# Designing a minibinder for the KH-like domain of Der

How does a small helical protein grip a surface that is part oily and part charged? The target, the KH-like domain of the GTPase Der from Syntrophotalea carbinolica, offers strands bearing aromatic rings, threonines, a valine and a lysine, bordered by loops carrying more positive charge.

Target sequence: RQVPTGVLNRVLEEAVLSHAPPMVQGKRLKFYYMTQTGVRPPSFVVFGNRATGVHFSYERYLSNKLREAFGFSGCPIRLKFKDRN

Starting binder, 64 residues: QPSVEETKARGRAVLERMSGGLSPERFQDILAAVEALVEAIYADPDADDGDNINFEEFVSVLRQ

Folding the sequences together gives this model.
Amino acid sequence: RQVPTGVLNRVLEEAVLSHAPPMVQGKRLKFYYMTQTGVRPPSFVVFGNRATGVHFSYERYLSNKLREAFGFSGCPIRLKFKDRN
Amino acid sequence: QPSVEETKARGRAVLERMSGGLSPERFQDILAAVEALVEAIYADPDADDGDNINFEEFVSVLRQ
């Protein structure tokens, strides 16, 4: 199922406000934009300042927020993180 | 440091080079995403003003 990009990015913003990602090497992990890249399974790419700094626990948190927001219960979700560079 | 407008223009130029086969609607959707990315980066007080933005990778992901 494809979700609207505007809704997707509002969910990302709200998830970060509810639980800020941890600092990585003295810098706050930041996410700038998110897009859906697949539907079977639901797959997403998040663009931010440090792709390699995202802990699995935070990735799981975001996956759970997406499941809650869009009804993907019991569905594997693929998340990828990419640097803006 | 380039302005927001200058950086958006660079992103648009990359999109134009990679726009073969895109419908006008898809082009506008991806352009809006490029502009949103630039706005988000410029709003980040911790972003280094001299950092390059990899528009080619961004556009590549969006057009797949």
């Amino acid at each position: 199922r494809q979700v609207p990009t505007g809704v997707l990015n509002r969910v990302l913003e709200e998830a970060v406000l509810s639980h800020a990602p941890p600092m990585v090497q003295g810098k706050r992990l930041k996410f700038y934009y998110m897009t859906q890249t697949g539907v079977r399974p639901p797959s997403f790419v998040v663009f931010g300042n440090r792709a390699t700094g995202v802990h699995f626990s935070y990735e799981r948190y975001l996956s759970n927020k997406l499941r809650e927001a869009f009804g993907f219960s019991g569905c594997p979700i693929r998340l990828k993180f990419k640097d803006r560079n | 440091q380039p302005s927001v407008e200058e950086t958006k223009a660079r992103g648009r130029a990359v999109l134009e080079r990679m726009s073969g086969g895109l419908s006008p609607e898809r082009f506008q959707d991806i352009l809006a995403a490029v502009e949103a990315l630039v706005e988000a980066i410029y709003a980040d007080p911790d972003a280094d003003d001299g950092d390059n933005i990899n528009f080619e990778e961004f556009v590549s992901v969006l057009r797949q």

All structures and binding effects here are computed, and only experiments could confirm them. Each mutant is made from, and compared with, the best design so far, called the incumbent. Mutations are always in the binder, and the residues they contact belong to the target.

## p.Asp51Gly/p.Leu62Gln

Problem. Loop residue Asp51 has no lasting target contact, while Leu62 in helix 3 rests against target Thr35. What do glycine and glutamine bring?

Solution. Predicted binding is stronger, and this mutant becomes the incumbent. Gln62 keeps the packing and adds a hydrogen bond to Thr35. The backbones of binder Asp49 and Asn52 gain hydrogen bonds to target Arg84, although Asn54 loses its bond to the target Asn85 backbone. Glutamine may suit the threonine hydroxyl, and glycine may let the loop settle, but their contributions cannot be separated.

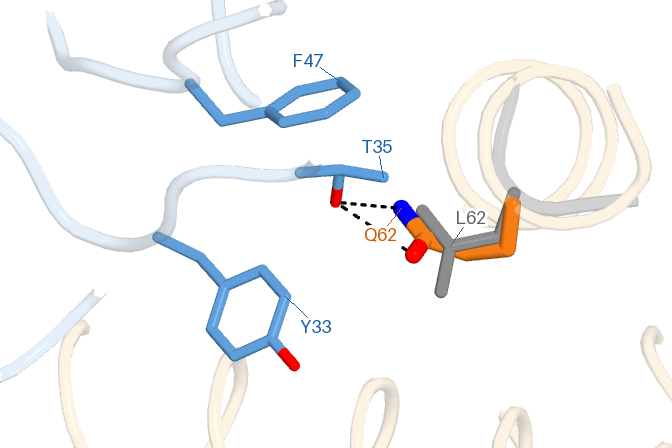
p.Leu62Gln near target Tyr33, Thr35 and Phe47, with the old side chain gray, the new one orange and target residues blue. In every panel, a dashed line is a polar contact in that particular model; the description keeps to bonds found in a majority of the models.

## p.Val61Tyr/p.Gln62Asp

Problem. In helix 3, Val61 touches target Thr35, Val45, Phe47 and Lys82, and Gln62 packs and bonds with Thr35. How do a ring and an acid fare?

Solution. The predicted loss is large. Tyr61 reaches target Thr37 instead of Thr35, Asp62 keeps only the hydrogen bond, and binder Glu57 stops packing against Lys82. Tyrosine may be too bulky, or aspartate too short.

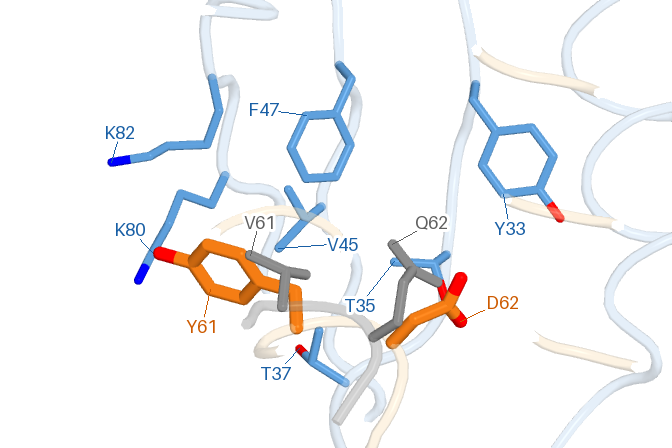
p.Val61Tyr/p.Gln62Asp with target Thr35, Thr37, Val45, Phe47 and Lys82.

## p.Ile41Leu/p.Phe58Asn

Problem. Ile41 in helix 2 contacts target Tyr32 and Arg84, and Phe58 in helix 3 lies against Tyr33 and Phe47. What follows from an isomer and an amide?

Solution. Predicted binding is far weaker, and no reliable bound arrangement emerges. Placing a small polar group against aromatic rings is the likelier cause, though Leu41 may contribute.

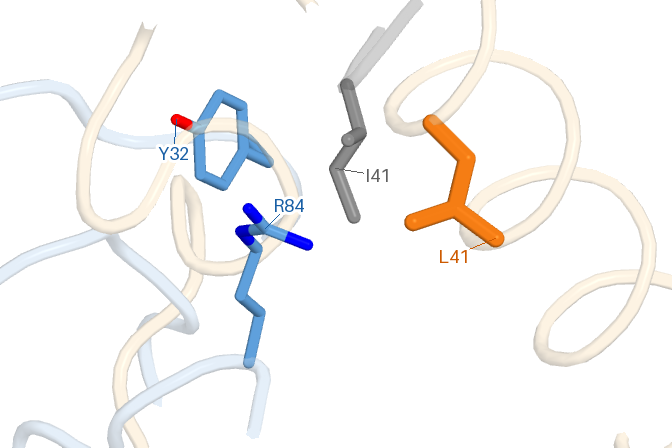
p.Ile41Leu, overlaid on the incumbent's pose, near target Tyr32 and Arg84.

## p.Asn52Tyr/p.Ile53Leu

Problem. In the loop, the Asn52 backbone hydrogen-bonds to target Arg84, which Ile53 only grazes. Do tyrosine and leucine change the picture?

Solution. The pair is expected to reduce affinity. Yet Tyr52 keeps the bond and touches target Asn85, Leu53 packs against Arg84, and binder Asn54 regains its bond to the Asn85 backbone. These contacts do not explain the loss.

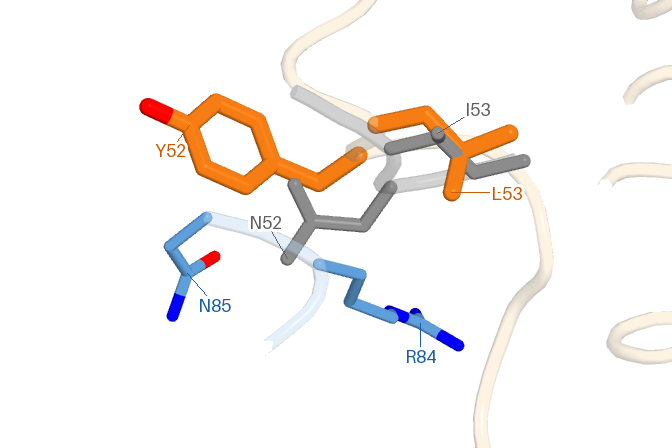
p.Asn52Tyr/p.Ile53Leu beside target Arg84 and Asn85.

## p.Asn54Asp/p.Glu57Leu

Problem. Loop residue Asn54 pairs backbone to backbone with target Arg84 and touches Asn85. Glu57 in helix 3 packs and forms a salt bridge with Lys82. Does relocating the negative charge matter?

Solution. The change is predicted to be harmless, and the incumbent stays. Asp54 keeps the same contacts, and Leu57 still leans on Lys82. The salt bridge seems dispensable, unless Asp54 compensates.

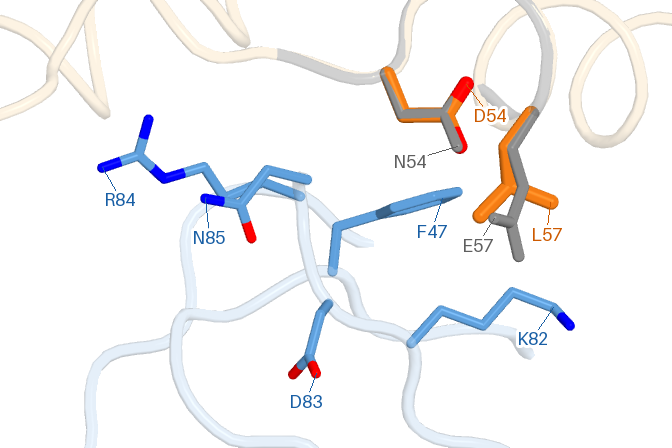
p.Asn54Asp/p.Glu57Leu with target Lys82, Arg84 and Asn85.

## p.Glu57Lys/p.Phe58Ile

Problem. Glu57 pairs with target Lys82, and Phe58 meets Tyr33 and Phe47. What do a reversed charge and a branched side chain do?

Solution. They are predicted to be very harmful. Lys57 turns to target Asp83 and Asn85, while Ile58 retains only Phe47. Binder Leu37 closes on the aromatic rings, but Asp49 and Asn52 lose their backbone bonds to target Arg84. Either mutation could be shifting the binder's seating.

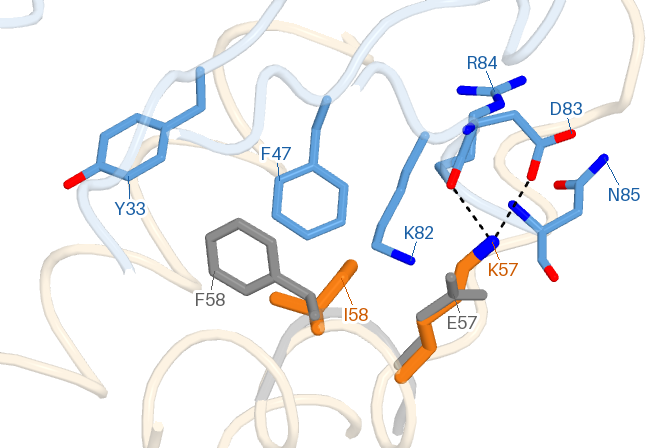
p.Glu57Lys/p.Phe58Ile with target Tyr33, Phe47, Lys82, Asp83 and Asn85.

## p.Asn52Asp

Problem. Asn52 holds target Arg84 through its backbone. How does an acid of similar shape compare?

Solution. Predicted binding is about the same. Asp52 trades that bond for packing and a hydrogen bond with target Asn85. Binder Asp48 gains a salt bridge to Lys27, while binder Asp44 loses packing with Lys30. The exchanges may cancel out.

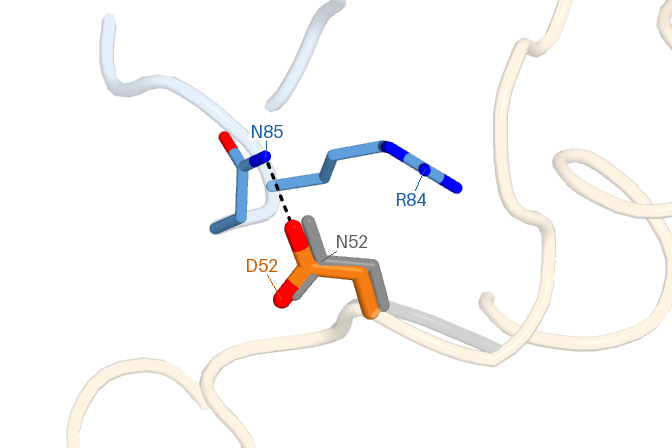
p.Asn52Asp beside target Arg84 and Asn85.

## p.Phe58Leu

Problem. Phe58 sits against target Tyr33 and Phe47. What happens when it stays hydrophobic but is no longer aromatic?

Solution. Predicted binding is weaker. Leu58 touches the same partners, and binder Leu37 now meets Tyr33. A broad, flat ring probably fits this aromatic patch more closely than a smaller aliphatic group does.

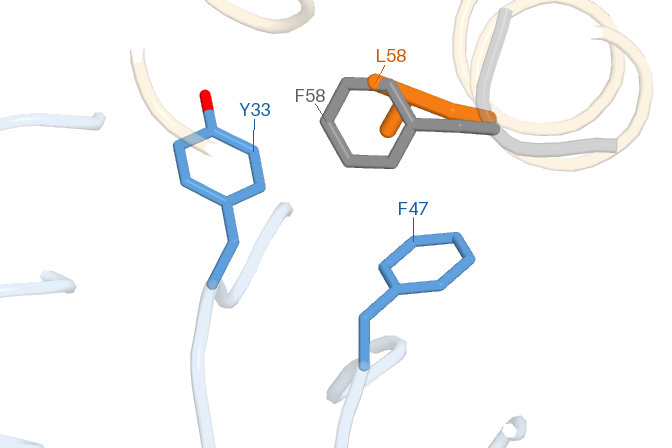
p.Phe58Leu against target Tyr33 and Phe47.

## p.Ala36Val/p.Ile53Tyr

Problem. Ala36 in helix 2 touches target Tyr33, and Ile53 brushes Arg84. What does enlarging both achieve?

Solution. The result is a predicted loss. Val36 stays on Tyr33, while Tyr53 contacts target Tyr32, Asp83 and Arg84 and bonds to the Gly48 backbone. However, binder Ile41 leaves Arg84, and binder Asp46 and Asp49 lose salt bridges to Lys30 and Arg84, respectively. The added bulk may displace more than it supplies.

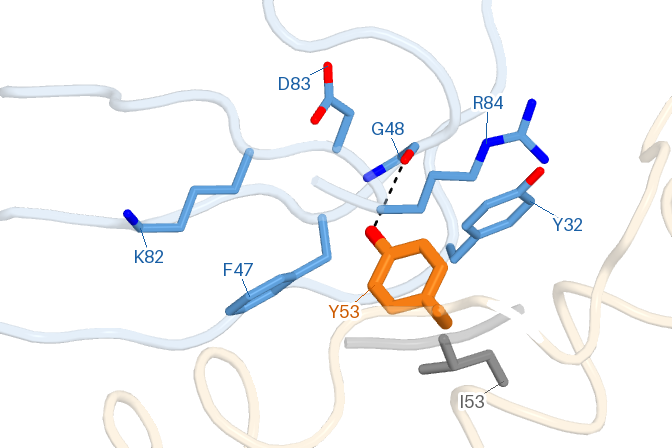
p.Ile53Tyr among target Tyr32, Gly48, Asp83 and Arg84.

## p.Ala40Trp/p.Asn52Gln

Problem. Ala40 in helix 2 rests on target Tyr32, and the Asn52 backbone bonds to Arg84. How are an indole and a longer amide received?

Solution. They are expected to reduce affinity sharply, and the binder cannot be placed with confidence. Tryptophan may be too large for the space beside Tyr32, but this mutant does not isolate it.

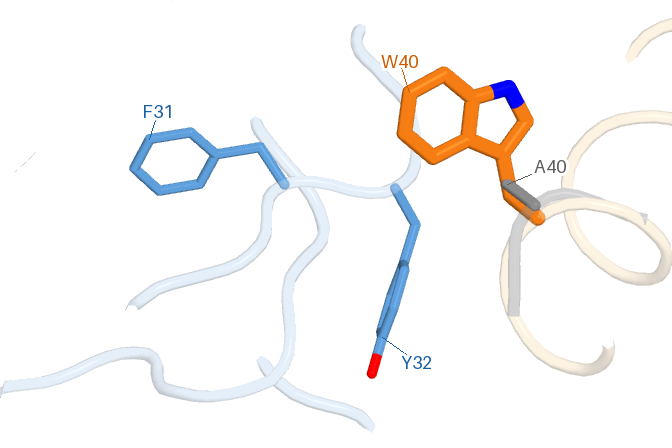
p.Ala40Trp near target Phe31 and Tyr32.

## p.Gly50Pro

Problem. Loop residue Gly50 makes only glancing contact with target Arg84. What happens when the most flexible residue gives way to the most constrained?

Solution. The mutation is predicted to be helpful and is carried forward in the new incumbent. Pro50 itself hardly meets Arg84, but the backbone of binder Asp48 gains a hydrogen bond to that arginine as Asp49 loses its salt bridge to it. Proline plausibly holds the loop in a shape suited to binding.

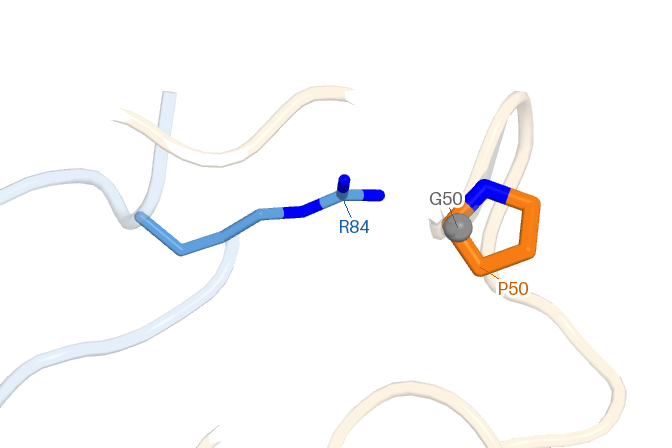
p.Gly50Pro beside target Arg84.

## p.Ala40Ile

Problem. Ala40 presents a methyl group to target Tyr32. Does a larger, branched hydrocarbon make a difference?

Solution. Predicted binding is essentially unchanged, so alanine stays. Ile40 also rests on Tyr32 and finds no new partner. The position seems to accept moderate bulk without rewarding it.

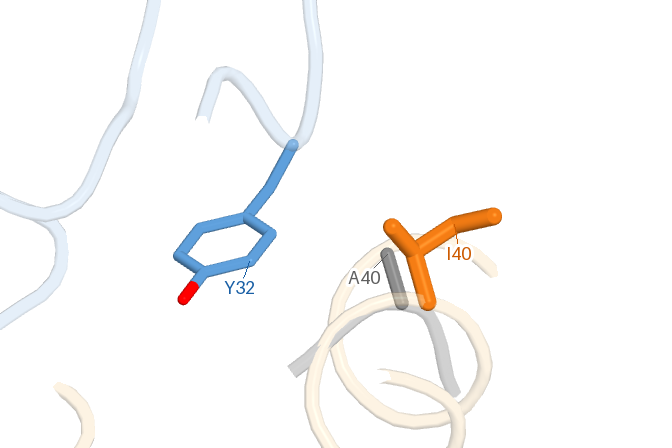
p.Ala40Ile against target Tyr32.

## p.Leu37Met/p.Asp48Leu

Problem. Leu37 in helix 2 skims target Tyr32, Tyr33 and Phe47. Loop residue Asp48 forms a salt bridge with Lys27 and bonds through its backbone to Arg84. How do methionine and leucine perform?

Solution. A large predicted loss follows, with no dependable model of the complex. Leucine cannot pair with Lys27 and may unsettle the loop, although an effect of Met37 cannot be excluded.

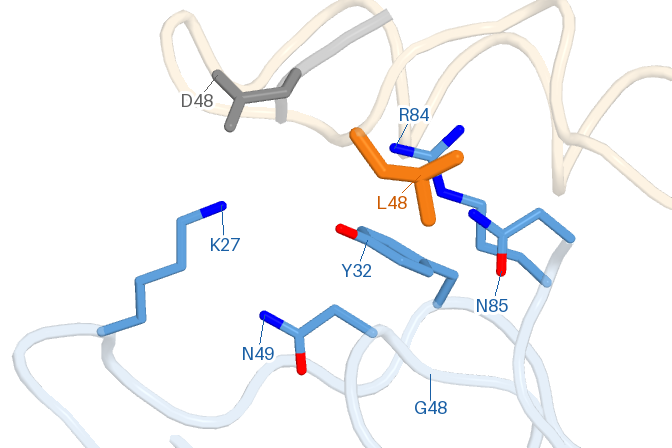
p.Asp48Leu, overlaid on the incumbent's pose, near target Lys27, Tyr32 and Arg84.

## p.Ile53Tyr

Problem. Ile53 lies just within reach of target Arg84 and Asn85. What does tyrosine do alone, in the loop that now contains Pro50?

Solution. It is predicted to be harmful. Tyr53 again contacts target Tyr32, Asp83, Arg84 and the Gly48 backbone, while binder Ile41 loses Arg84 and binder Asp46 loses Lys30. Tyrosine thus suffices for a loss, perhaps by wedging in and disturbing neighboring packing.

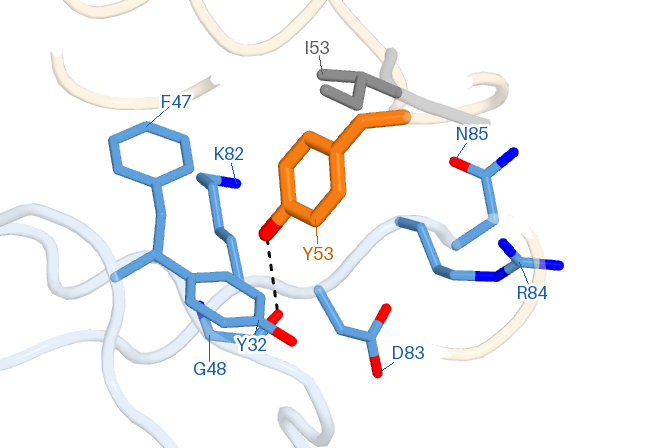
p.Ile53Tyr with target Tyr32, Gly48, Asp83, Arg84 and Asn85.

## p.Asp46Trp

Problem. Loop residue Asp46 forms a salt bridge with target Lys30. What is the effect of a large neutral ring here?

Solution. The swap is predicted to be harmless, but is not adopted. Trp46 finds no stable partner, and binder Asp44 also loses its bridge to Lys30. These ion pairs apparently add little, possibly because water competes for them.

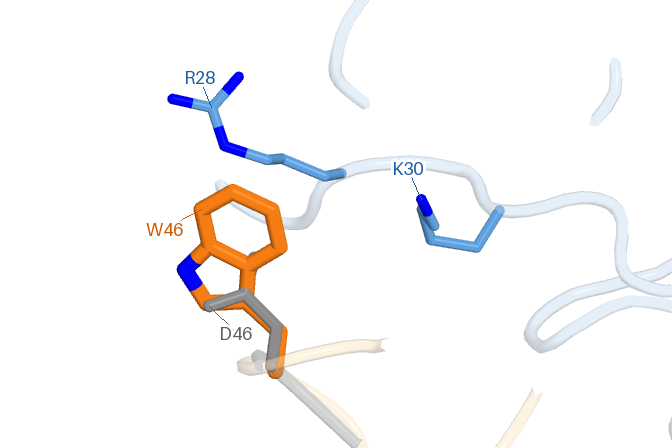
p.Asp46Trp near target Arg28 and Lys30.

## p.Arg26Ala/p.Leu37Phe

Problem. In helix 2, Arg26 has no persistent target contact, and Leu37 lightly touches target Tyr32, Tyr33 and Phe47. What comes of trimming one and making the other aromatic?

Solution. There is no clear predicted gain or loss. Ala26 remains out of contact, Phe37 packs against those rings and target Arg84, and binder Asn52 meets Asn85. The contacts leave it unclear why the extra packing brings no benefit.

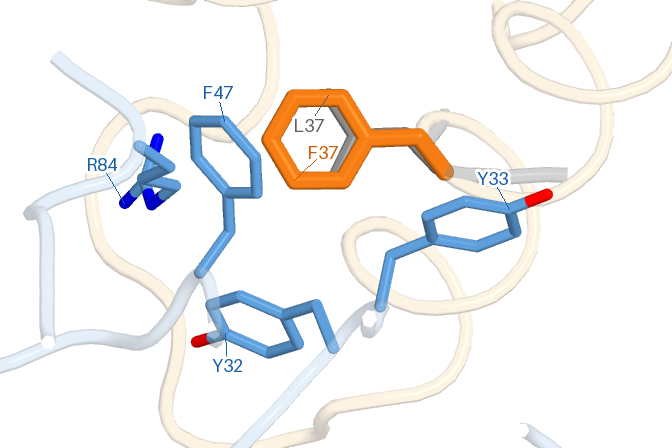
p.Leu37Phe among target Tyr32, Tyr33, Phe47 and Arg84.

## p.Asp48Leu/p.Asp49Gln

Problem. Asp48 pairs with target Lys27, and the backbones of Asp48 and Asp49 bond to Arg84. How does the loop respond to neutral side chains?

Solution. Predicted binding is much weaker, and the binder's placement becomes uncertain. Removing negative charge beside basic target residues is a plausible cause. Both mutants containing Leu48 fare badly, which implicates it without isolating it.

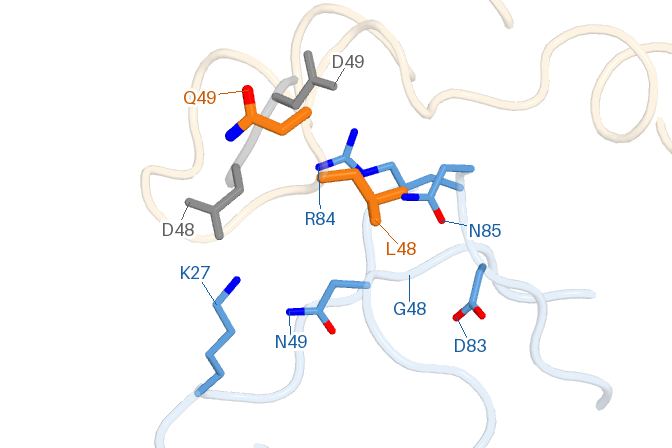
p.Asp48Leu/p.Asp49Gln, overlaid on the incumbent's pose, near target Lys27 and Arg84.

## p.Asp44Arg

Problem. Loop residue Asp44 packs against target Lys30 and Tyr32, with a salt bridge to the former and a hydrogen bond to the latter. What does arginine do here?

Solution. It is expected to reduce affinity greatly. Arg44 touches Tyr32 but bonds to the target Phe31 backbone instead. Binder Ala33 and Ala40 lose Tyr33 and Tyr32, respectively, and binder Asp46 exchanges its Lys30 bridge for other contacts. Since the Lys30 bridges appear expendable, a long cation disrupting helix 2 packing and the Tyr32 bond is the likelier explanation.

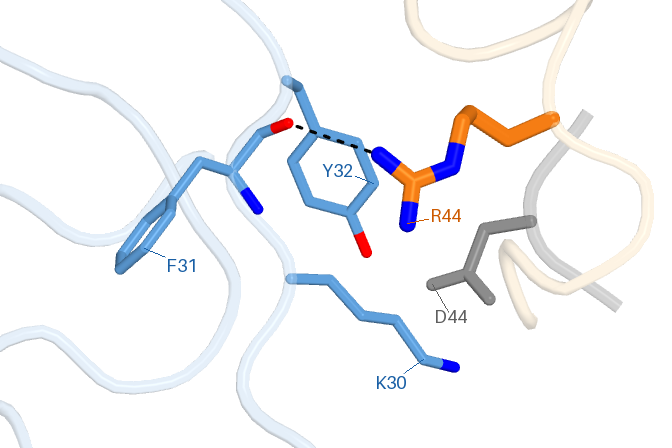
p.Asp44Arg with target Lys30, Phe31 and Tyr32.

## p.Asp48Glu

Problem. Asp48 engages target Lys27 with its carboxylate and Arg84 with its backbone. Does an extra methylene matter?

Solution. Predicted binding holds level, and the incumbent stays. Glu48 preserves both interactions, suggesting that charge matters more here than exact length.

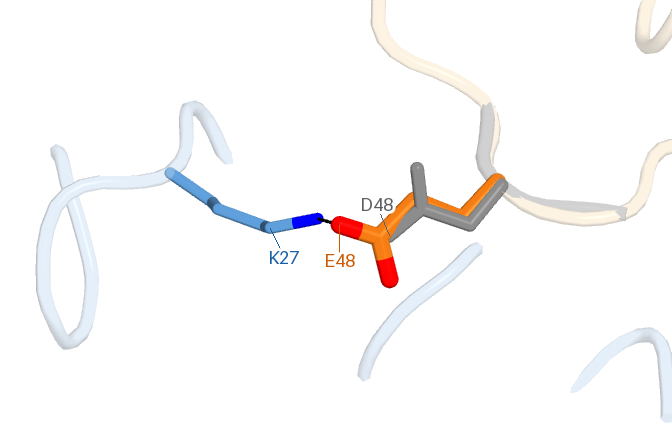
p.Asp48Glu beside target Lys27.

## What this target wants from a binder

The best design in the series carries p.Gly50Pro/p.Asp51Gly/p.Leu62Gln, and its predicted binding is far stronger than that of the starting design.

Final sequence: QPSVEETKARGRAVLERMSGGLSPERFQDILAAVEALVEAIYADPDADDPGNINFEEFVSVQRQ

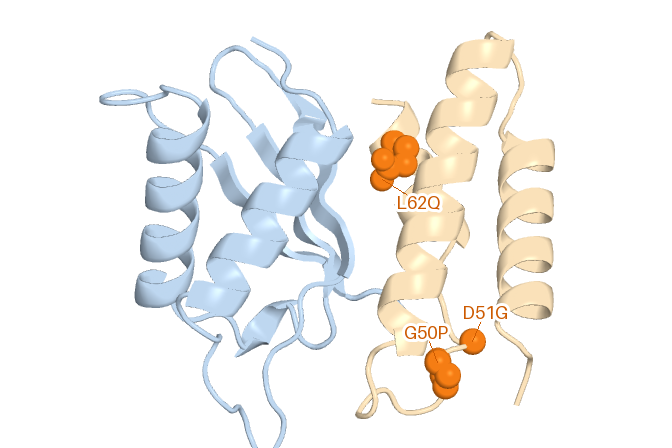
The whole final complex, with the target pale blue, the binder pale orange and side chains that differ from the start as orange spheres.

The predictions favor a close fit over the target's strands. Binder position 58 does best with phenylalanine against target Tyr33 and Phe47, accompanied by compact Val61 and by Gln62, which packs and bonds with target Thr35. In helix 2, Ala33, Ala36, Ala40 and Ile41 cover the target tyrosines, and no enlargement tried along this helix brings a predicted gain.

In the binder loop, the predictions favor Pro50 and Gly51, with the backbones of residues 48, 49, 52 and 54 gathered around target Arg84. They also favor an acid at position 48 facing target Lys27, and Asp44 bonded to target Tyr32. The salt bridges of binder Asp46 and Glu57 appear more negotiable.

Single mutations argue against arginine at 44, tyrosine at 53 and leucine at 58. Paired mutations caution, less conclusively, against tryptophan at 40, tyrosine at 61 with aspartate at 62, lysine at 57, and neutralizing positions 48 and 49. On this surface, added contacts alone do not ensure stronger predicted binding.